A lysine on one helix of a four-helix bundle protein from Prevotella koreensis gave this site its most distinctive feature, a long, positively charged side chain that the starting nanobody (VHH) met with a cluster of aspartates. All binding effects described here, like the structures behind them, were computed and not measured.

Target sequence, possibly one domain of the protein: MDIFSYRNLRVYQGALLLVTSIYNVVKCFPIEERYALSDQLRRAIVSVPSNLAEGLSRYSRKEQLHFMELSYGSLMEVMCQIEISKSLGYINEELFYSIESDIIVIAKQLSGLRKSLQASLNKKE

Starting nanobody: QVQLVESGGGLVQAEGSLRLSCLVSGDIDDDYVMGWYRQAPGKQREFVARIDDDDDTAYADSVRGRFTISKDNSKKTLYLQMGSLQPEDTAVYYCRLTRNAFYWGQGTQVTVSS

This is the structural model for those sequences.
């Protein structure tokens, strides 16, 4: 009877840690990015665990899968914006690869969850 | 819990070679990334190399072609083979693991004399 069952997922726990990392990173961005890249990054990274939580609350496997796709897309948006941040000189190589490593793990976990939900959907008669 | 223990550091002459090891204790599942980072005195820590559970790798430009990252799943060990070492490679080398959280080792000193 855990109404917050998404809390037990490794991918959700990892996504929350990544949110903290991204928020700390954008604090160091130039002030002119406050309503541009910094704002975009914060919105994109928050959407990753938000879509996970919303998807797992849905009864329909089809809706659950849809929200996993949205979460994955938001994660790719984060990766793109982190690449932009490195290219603009806002983050160094150490921080870039640390964040990339976290994103790689979350992406693999989302892909596994997506495959599991698709397999469950395909077994319906 | 996961613990990381680096070893294999030491003093080596320029152009020499060294192999670092990072032993992982505790359970590691699939879906991880392991890496090496280094910190020279008075400098910020920098990226060296990473490898994921599918053996995809990346290297810092300063070490590409000279260093090779690898792992042995049966021994739960990450390796860094360092060749053509230069004094600029002198640093404390740290192992990092990412899964559902991230973990750092305590580091191993590498000193390259000219």
């Amino acid at each position: 009877m855990d109404i917050f069952s998404y809390r037990n997922l490794r991918v959700y726990q990892g996504a929350l840690l990544l949110v903290t990392s991204i928020y700390n990173v954008v604090k160091c961005f130039p002030i002119e990015e406050r309503y541009a890249l910094s704002d975009q990054l914060r919105r994109a990274i928050v959407s990753v665990p938000s879509n996970l939580a919303e998807g797992l609350s849905r009864y329909s496997r089809k809706e659950q899968l849809h929200f996993m796709e949205l979460s994955y897309g938001s994660l790719m948006e984060v990766m793109c914006q982190i690449e932009i941040s490195k290219s603009l000189g806002y983050i160094n190589e150490e921080l870039f690869y640390s964040i990339e490593s976290d994103i790689i793990v979350i992406a693999k976990q989302l892909s596994g969850l997506r495959k599991s939900l698709q397999a469950s959907l395909n077994k319906k008669e | 819990q996961v613990q990381l223990v680096e070893s294999g550091g030491g003093l080596v002459q320029a152009e020499g070679s060294l192999r670092l090891s990072c032993l992982v204790s505790g359970d590691i599942d699939d879906d991880y990334v392991m890496g090496w980072y280094r910190q020279a005195p008075g400098k910020q820590r920098e990226f060296v190399a990473r490898i994921d559970d599918d053996d995809d790798t990346a290297y810092a430009d300063s070490v590409r072609g000279r260093f090779t990252i690898s792992k042995d799943n049966s021994k739960k060990t990450l390796y860094l083979q360092m060749g053509s070492l230069q004094p600029e490679d002198t640093a404390v080398y740290y192992c990092r693991l990412t899964r559902n959280a991230f973990y750092w080792g305590q580091g191993t000193q590498v000193t390259v004399s000219s």

Numbering ran sequentially along each chain, without an antibody scheme. The lysine was target K108, and it formed salt bridges with binder D52, D53 and D54 in CDR2. Nearby, binder R50 paired with target E100, and binder R96 in CDR3 with target D102. The binder's framework covered target E94, Y97 and S98, while its CDR1 and CDR3 approached target R10. A script chose the edits, all in the binder, and each step was built on and compared with the incumbent, the best design so far.

Step 1, D29->A/R50->G/Y59->I, greatly reduced predicted binding. The variant could not be placed reliably on the target, so its contacts were unknown. Binder D29 in CDR1 had formed a salt bridge with target R10, and R50 in CDR2 with target E100, whereas Y59 had no consistent partner. Neither alanine nor glycine carries a charge, so lost ion pairs were a plausible cause.

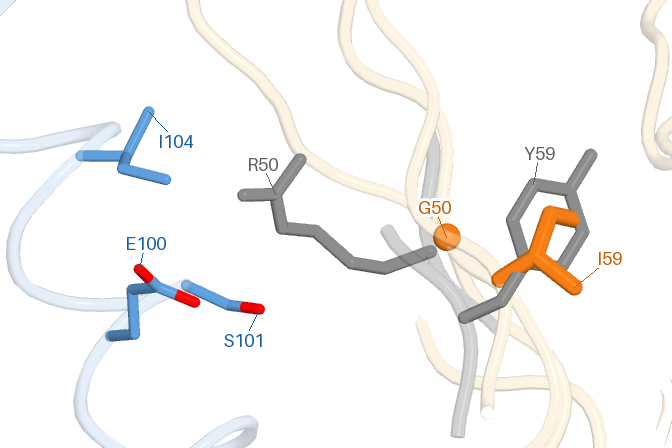
R50->G/Y59->I near target E100, S101 and I104, with old side chains gray, new ones orange and target residues blue. The close-ups each come from a single predicted structure, whose polar contacts are dashed; only those that persist from model to model count as bonds in the text.

In step 2, V33->A/R50->N/D52->E made the design far less likely to bind, by the model. Again no dependable pose emerged. Alanine shortened the CDR1 side chain that had rested against target S101 and I104, asparagine removed the charge facing target E100, and glutamate lengthened an acid paired with target K108. Their effects could not be separated.

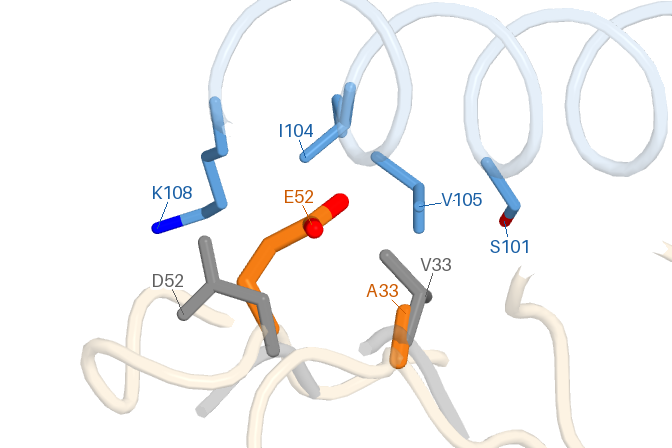
D52->E/V33->A, laid onto the incumbent's pose, with target S101, I104, V105 and K108.

Step 3 introduced R96->L/N100->S, and the modelled interaction got much weaker. The binding mode became uncertain. In CDR3, R96 had lain against target S98 and paired with target D102, while N100 had touched target R10. Leucine offered the target's carboxylate no polar partner, which may have mattered more than shortening the asparagine.

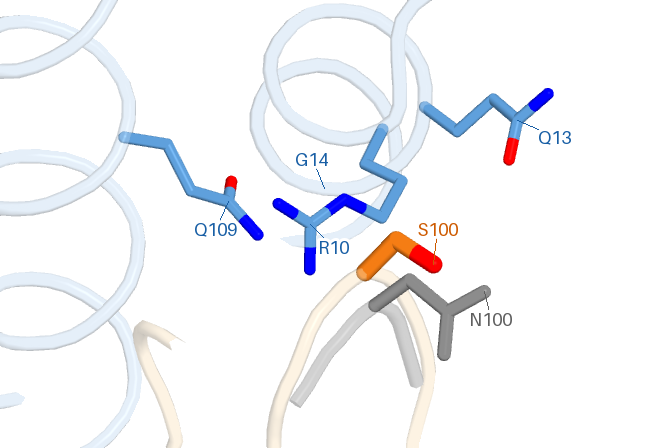
N100->S beside target R10, Q13, G14 and Q109.

D29->E/V33->I/D54->Q, in step 4, was predicted to destabilize the complex severely. The edits were chemically mild, yet left no trustworthy pose. They extended the acid facing target R10, added a carbon against target S101 and I104, and neutralized a partner of target K108. Limited room around binder V33 was one possible explanation.

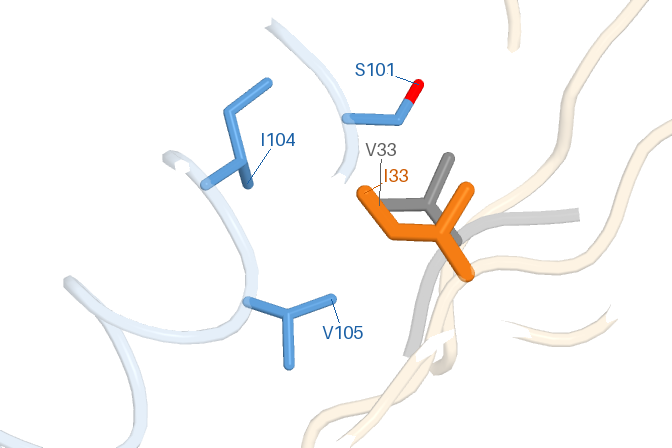
V33->I with target S101, I104 and V105.

With D29->L/D52->H/N100->F in step 5, predicted binding fell sharply. The model settled on no clear arrangement. Leucine and histidine replaced the acids paired with target R10 and K108, respectively, and phenylalanine put a ring where asparagine had met R10. These basic target residues were thus offered less negative charge and more bulk.

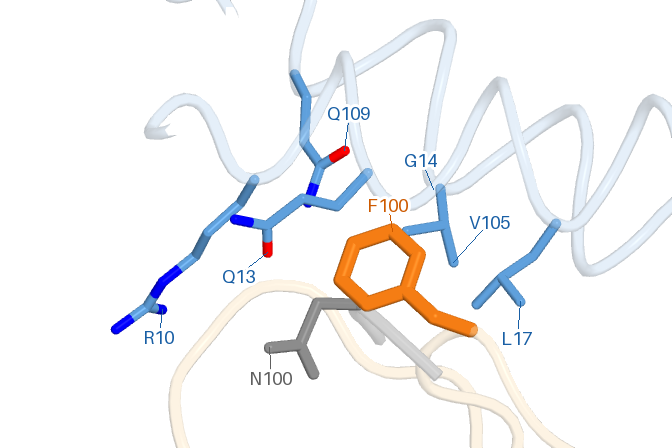
N100->F among target R10, Q13, G14, L17, V105 and Q109.

Step 6, D31->Q/R96->E/R99->S, was far inferior by the score. In CDR1, Q31 stayed against target K108 but lost Q109. Binder S99 grazed target V105, where the arginine had sat near the like-charged target R10. Binder E96 kept neither the contact with target S98 nor the salt bridge to target D102, and binder T98 lost its hydrogen bond to D102, although binder F102 now touched that aspartate. Reversing the charge opposite D102 was the likeliest cause.

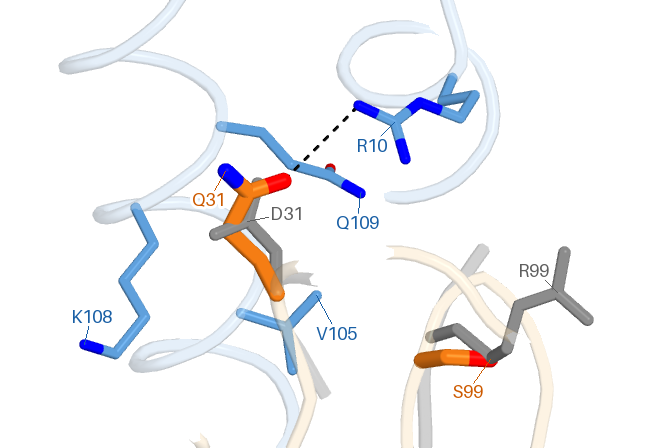
D31->Q/R99->S with target R10, V105, K108 and Q109.

After Y32->P/T98->V/N100->D in step 7, the modelled interaction was much weaker. No reliable complex was obtained. Binder Y32 had only brushed target V105, but proline could have distorted CDR1. Valine kept the shape of binder T98 without the hydroxyl suited to hydrogen bonding with target D102. Any benefit from an acid near target R10 could not be judged.

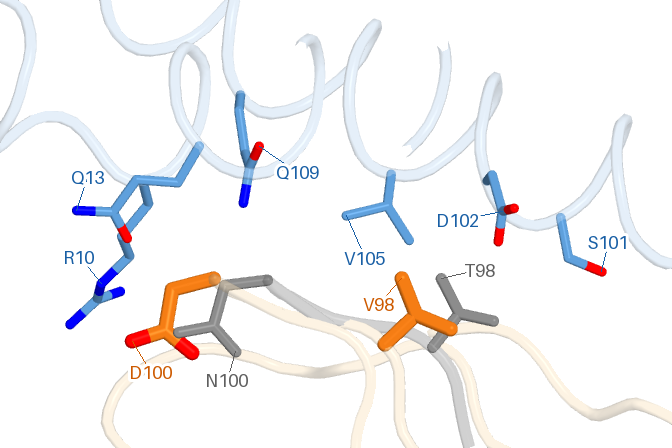
T98->V/N100->D with target R10, Q13, S101, D102, V105 and Q109.

Step 8, R99->A/N100->Q, improved predicted binding. Alanine removed the positive charge close to target R10 and lightly touched target V105, while glutamine met R10 more loosely than asparagine had. Binder F102 came against target L17 and D102, and binder Y37 hydrogen bonded to the backbone of target S98, though binder D31 lost target Q109. Relief of repulsion probably helped CDR3 settle, but neither edit was tested alone. This variant became the incumbent.

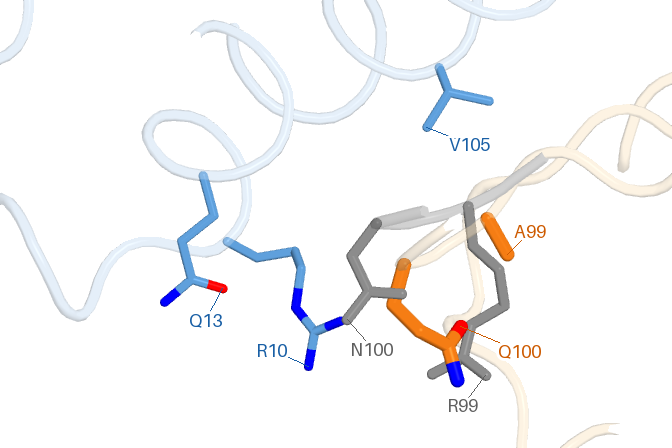
N100->Q/R99->A near target R10, Q13 and V105.

In step 9, Y32->K/D54->I/Q100->F was predicted to destabilize the complex strongly. Binder K32 skimmed target V105 as the tyrosine had, and F100 lay more fully against target R10. Binder I54, however, traded a salt bridge with target K108 for a glancing contact, while binder D52 drew back from K108 and binder F102 from target D102. Removing an acid and adding a base plausibly suited this positive region poorly.

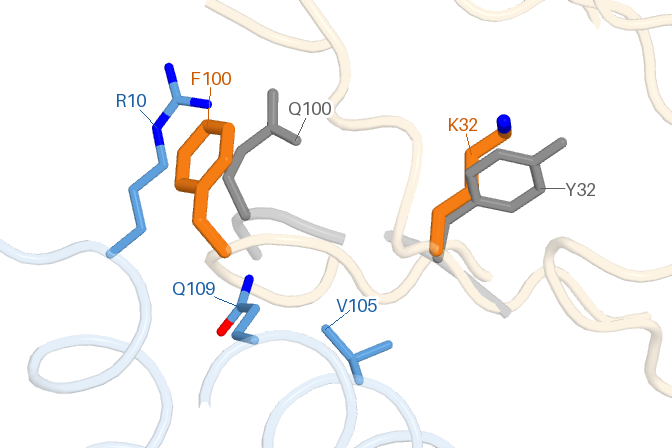
Q100->F/Y32->K with target R10, V105 and Q109.

The single edit D31->T, in step 10, left predicted binding essentially unchanged. Threonine kept the CDR1 contact with target K108 and added target V105, a reasonable neighbour for its methyl group. Binder D52 and D53 no longer fitted as closely against K108, perhaps cancelling the gain. The edit was not retained here.

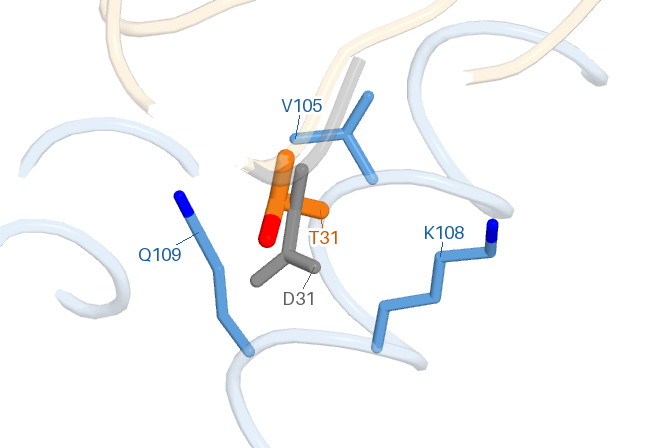
D31->T beside target V105, K108 and Q109.

Step 11 combined R50->D/R96->N/A99->V and was far less likely to bind, by the model. Its placement was unresolved. The salt bridges to target E100 and D102 both lost their arginines, an acid replaced the base facing E100, and the residue near target V105 grew. The result was consistent with this acidic stretch of helix needing positive partners.

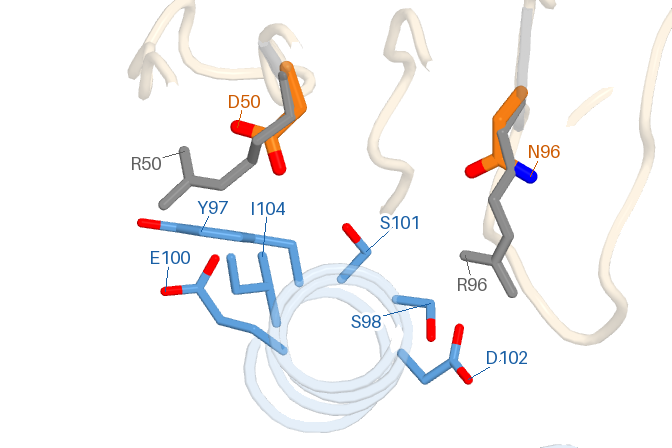
R50->D/R96->N, laid onto the incumbent's pose, with target Y97, S98, E100, S101, D102 and I104.

With T98->S alone, in step 12, the modelled interaction got stronger. Serine preserved the hydrogen bond to target D102 and the contact with target S101, giving up only target V105. Binder D29 moved against target R10, and binder E46 came near the like-charged target E93. Dropping a methyl while keeping the hydroxyl may have let CDR3 sit more comfortably on the helix. The serine was carried forward.

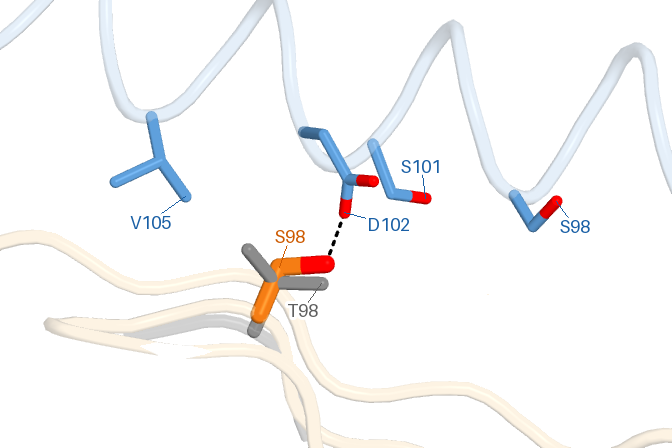
T98->S with target S98, S101, D102 and V105.

Step 13 applied D31->T to this new incumbent, and predicted binding stayed about level. Where aspartate had touched target K108, threonine reached V105, K108 and Q109, while binder D53 eased away from the lysine. Broader contact again brought no net gain, and the incumbent stood.

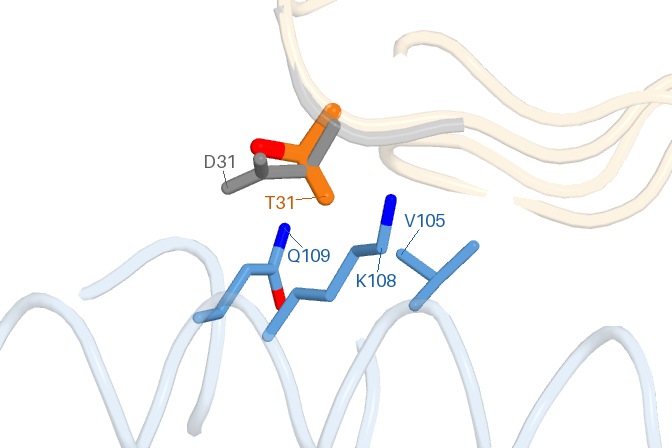
D31->T with target V105, K108 and Q109.

A99->V, in step 14, was inferior by the score. Valine touched target V105 as lightly as alanine had. Binder Q100 gained a hydrogen bond to target Q13, while binder F47 and E46 moved away from target E93. The branched side chain may have shifted the nanobody, but the contacts did not clearly explain the loss.

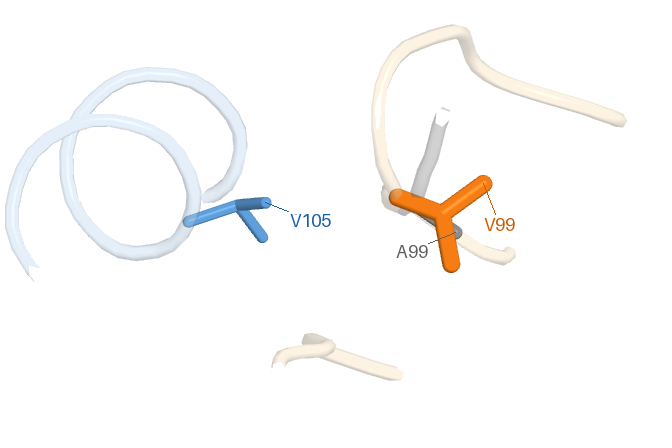
A99->V next to target V105.

In step 15, S98->N reduced predicted binding by a large margin. Asparagine still touched target S101 and hydrogen bonded to target D102, but nestled less closely against the latter. Binder R96 gained a hydrogen bond to target S98, whereas binder Y37 lost its bond to that residue's backbone and binder R45 loosened from target E94. A hydrogen bond to D102 was apparently not enough, and the larger amide probably disturbed the framework's seating.

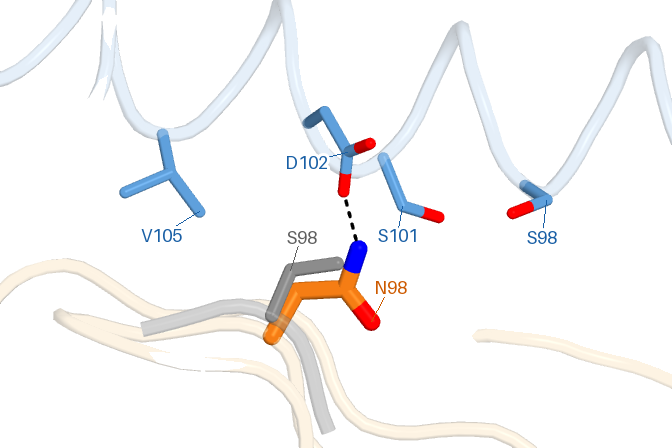
Binder S98->N with target S98, S101, D102 and V105.

Step 16, D29->G/D31->T/A58->L, was predicted to stabilize the complex. Glycine gave up the salt bridge to target R10, and threonine again spanned target V105, K108 and Q109 as binder D53 slackened against K108. In CDR2, leucine reached target Y97, which alanine had not, and the backbone of binder F47 gained a hydrogen bond to target E93. Because D31->T alone had been neutral, the gain probably involved the other edits, most plausibly the nonpolar leucine against the aromatic ring. All three edits passed into the new incumbent.

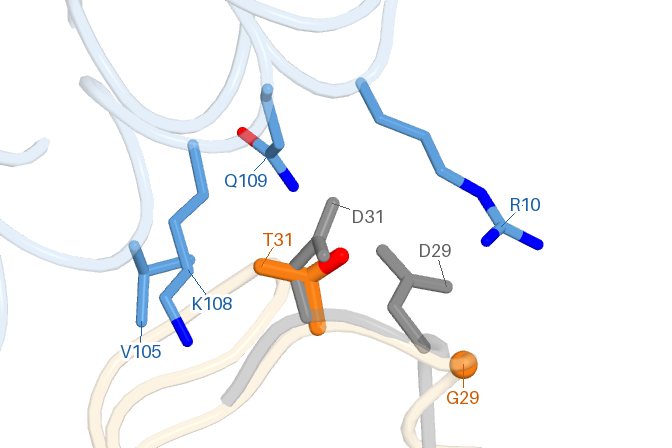
D31->T/D29->G with target R10, V105, K108 and Q109.

V33->T/D52->W/F102->K, in step 17, left the modelled interaction far weaker. The variant had no well-defined position on the target. Threonine added polarity against target S101, I104 and V105, tryptophan replaced an acid paired with target K108, and lysine replaced the CDR3 ring lying on target L17 and D102. Any of these could have contributed.

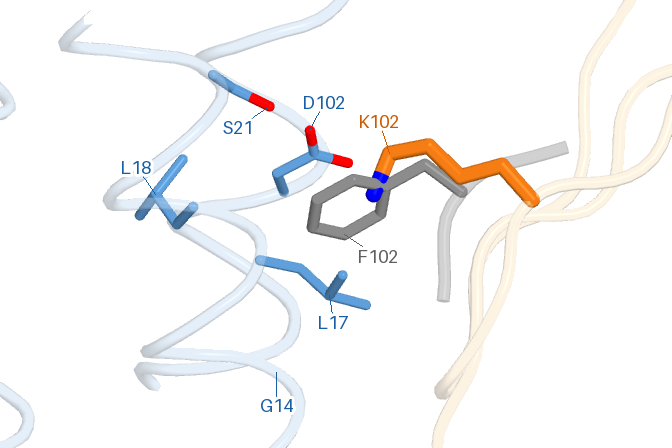
Binder F102->K near target G14, L17, L18, S21 and D102.

Step 18 made V33->M/S98->Q, and predicted binding was heavily reduced. Methionine kept target S101 and I104 but lost V105. Glutamine lay against target D102 and V105, losing S101 and the hydrogen bond to D102. Binder Y37 and R50 gained hydrogen bonds to target S98 and S101, respectively, but Y37 fitted less snugly and binder F47 left target E93. The longer side chains likely crowded the centre of the interface.

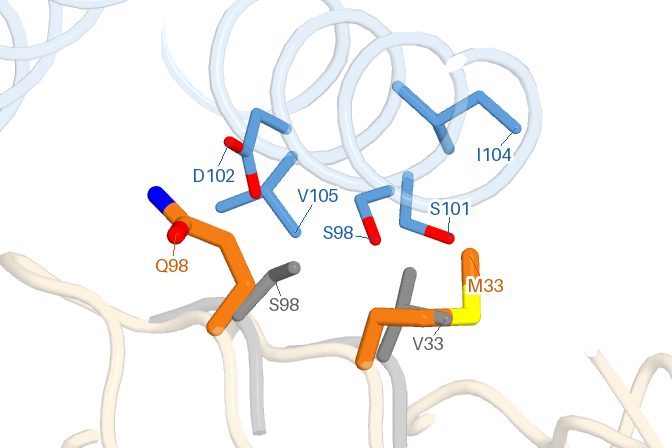
Binder S98->Q/V33->M with target S98, S101, D102, I104 and V105.

For D53->S/Q100->D, in step 19, predicted binding was about the same. Serine surrendered a salt bridge to target K108 and only grazed it. Aspartate kept the glutamine's contact with target R10, adding a salt bridge to it and a hydrogen bond to target Q109. The loss and gain may have offset each other, and the incumbent was kept.

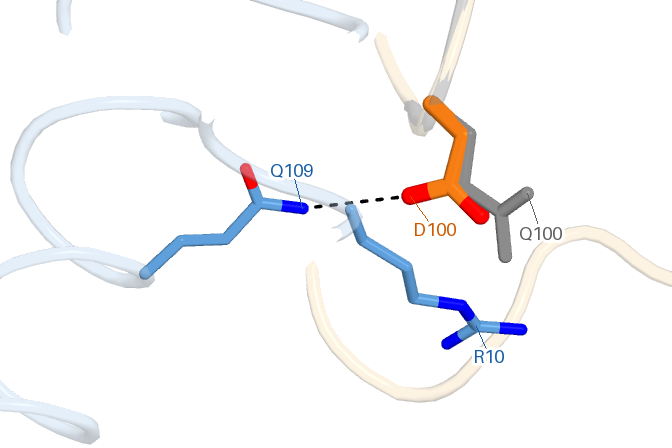
Q100->D with target R10 and Q109.

The best design overall came from step 16 and carried D29->G/D31->T/A58->L/T98->S/R99->A/N100->Q. It was far superior to the start by the score, and its interface was predicted with confidence.

Final sequence: QVQLVESGGGLVQAEGSLRLSCLVSGDIGDTYVMGWYRQAPGKQREFVARIDDDDDTLYADSVRGRFTISKDNSKKTLYLQMGSLQPEDTAVYYCRLSAQAFYWGQGTQVTVSS

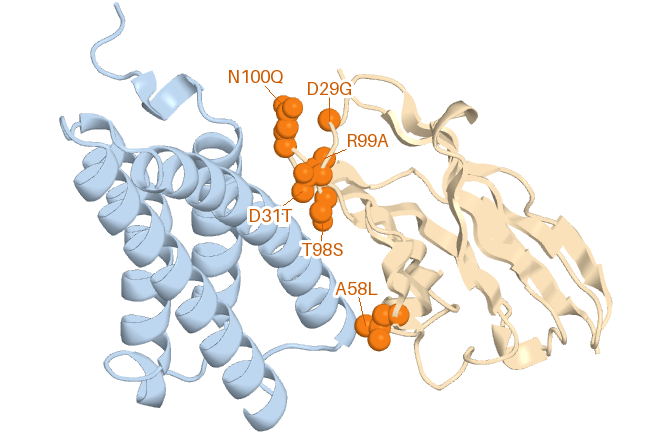
The whole final complex, with the target pale blue, the binder pale orange and side chains that differ from the start as orange spheres.

Taken together, the predictions favored a binder that matched the charges along one target helix: arginines at binder 50 and 96 for target E100 and D102, and aspartates at binder 52 and 54 for target K108, with the one at 53 apparently more negotiable. Every variant that replaced R50, R96, D52 or D54 fared much worse, though always with other edits present. Framework Y37, R45, F47 and W104 covered target E93, E94, Y97 and S98, but were never varied.

Close to the helix, the predictions favored small side chains. Serine at binder 98, hydrogen bonded to target D102, outperformed threonine and asparagine, and alanine at 99 outperformed valine. No variant replacing binder V33 did well. Nonpolar groups appeared to suit the margins, with binder L58 on target Y97 and binder F102 on target L17. Binder 31 accepted aspartate or threonine, and target R10 did not require a salt bridge. The features to avoid, by the model, were a positive charge beside target R10, lost or reversed charges opposite target E100 and D102, nonpolar replacements for the acids around target K108, and extra bulk at binder 33, 98 and 99.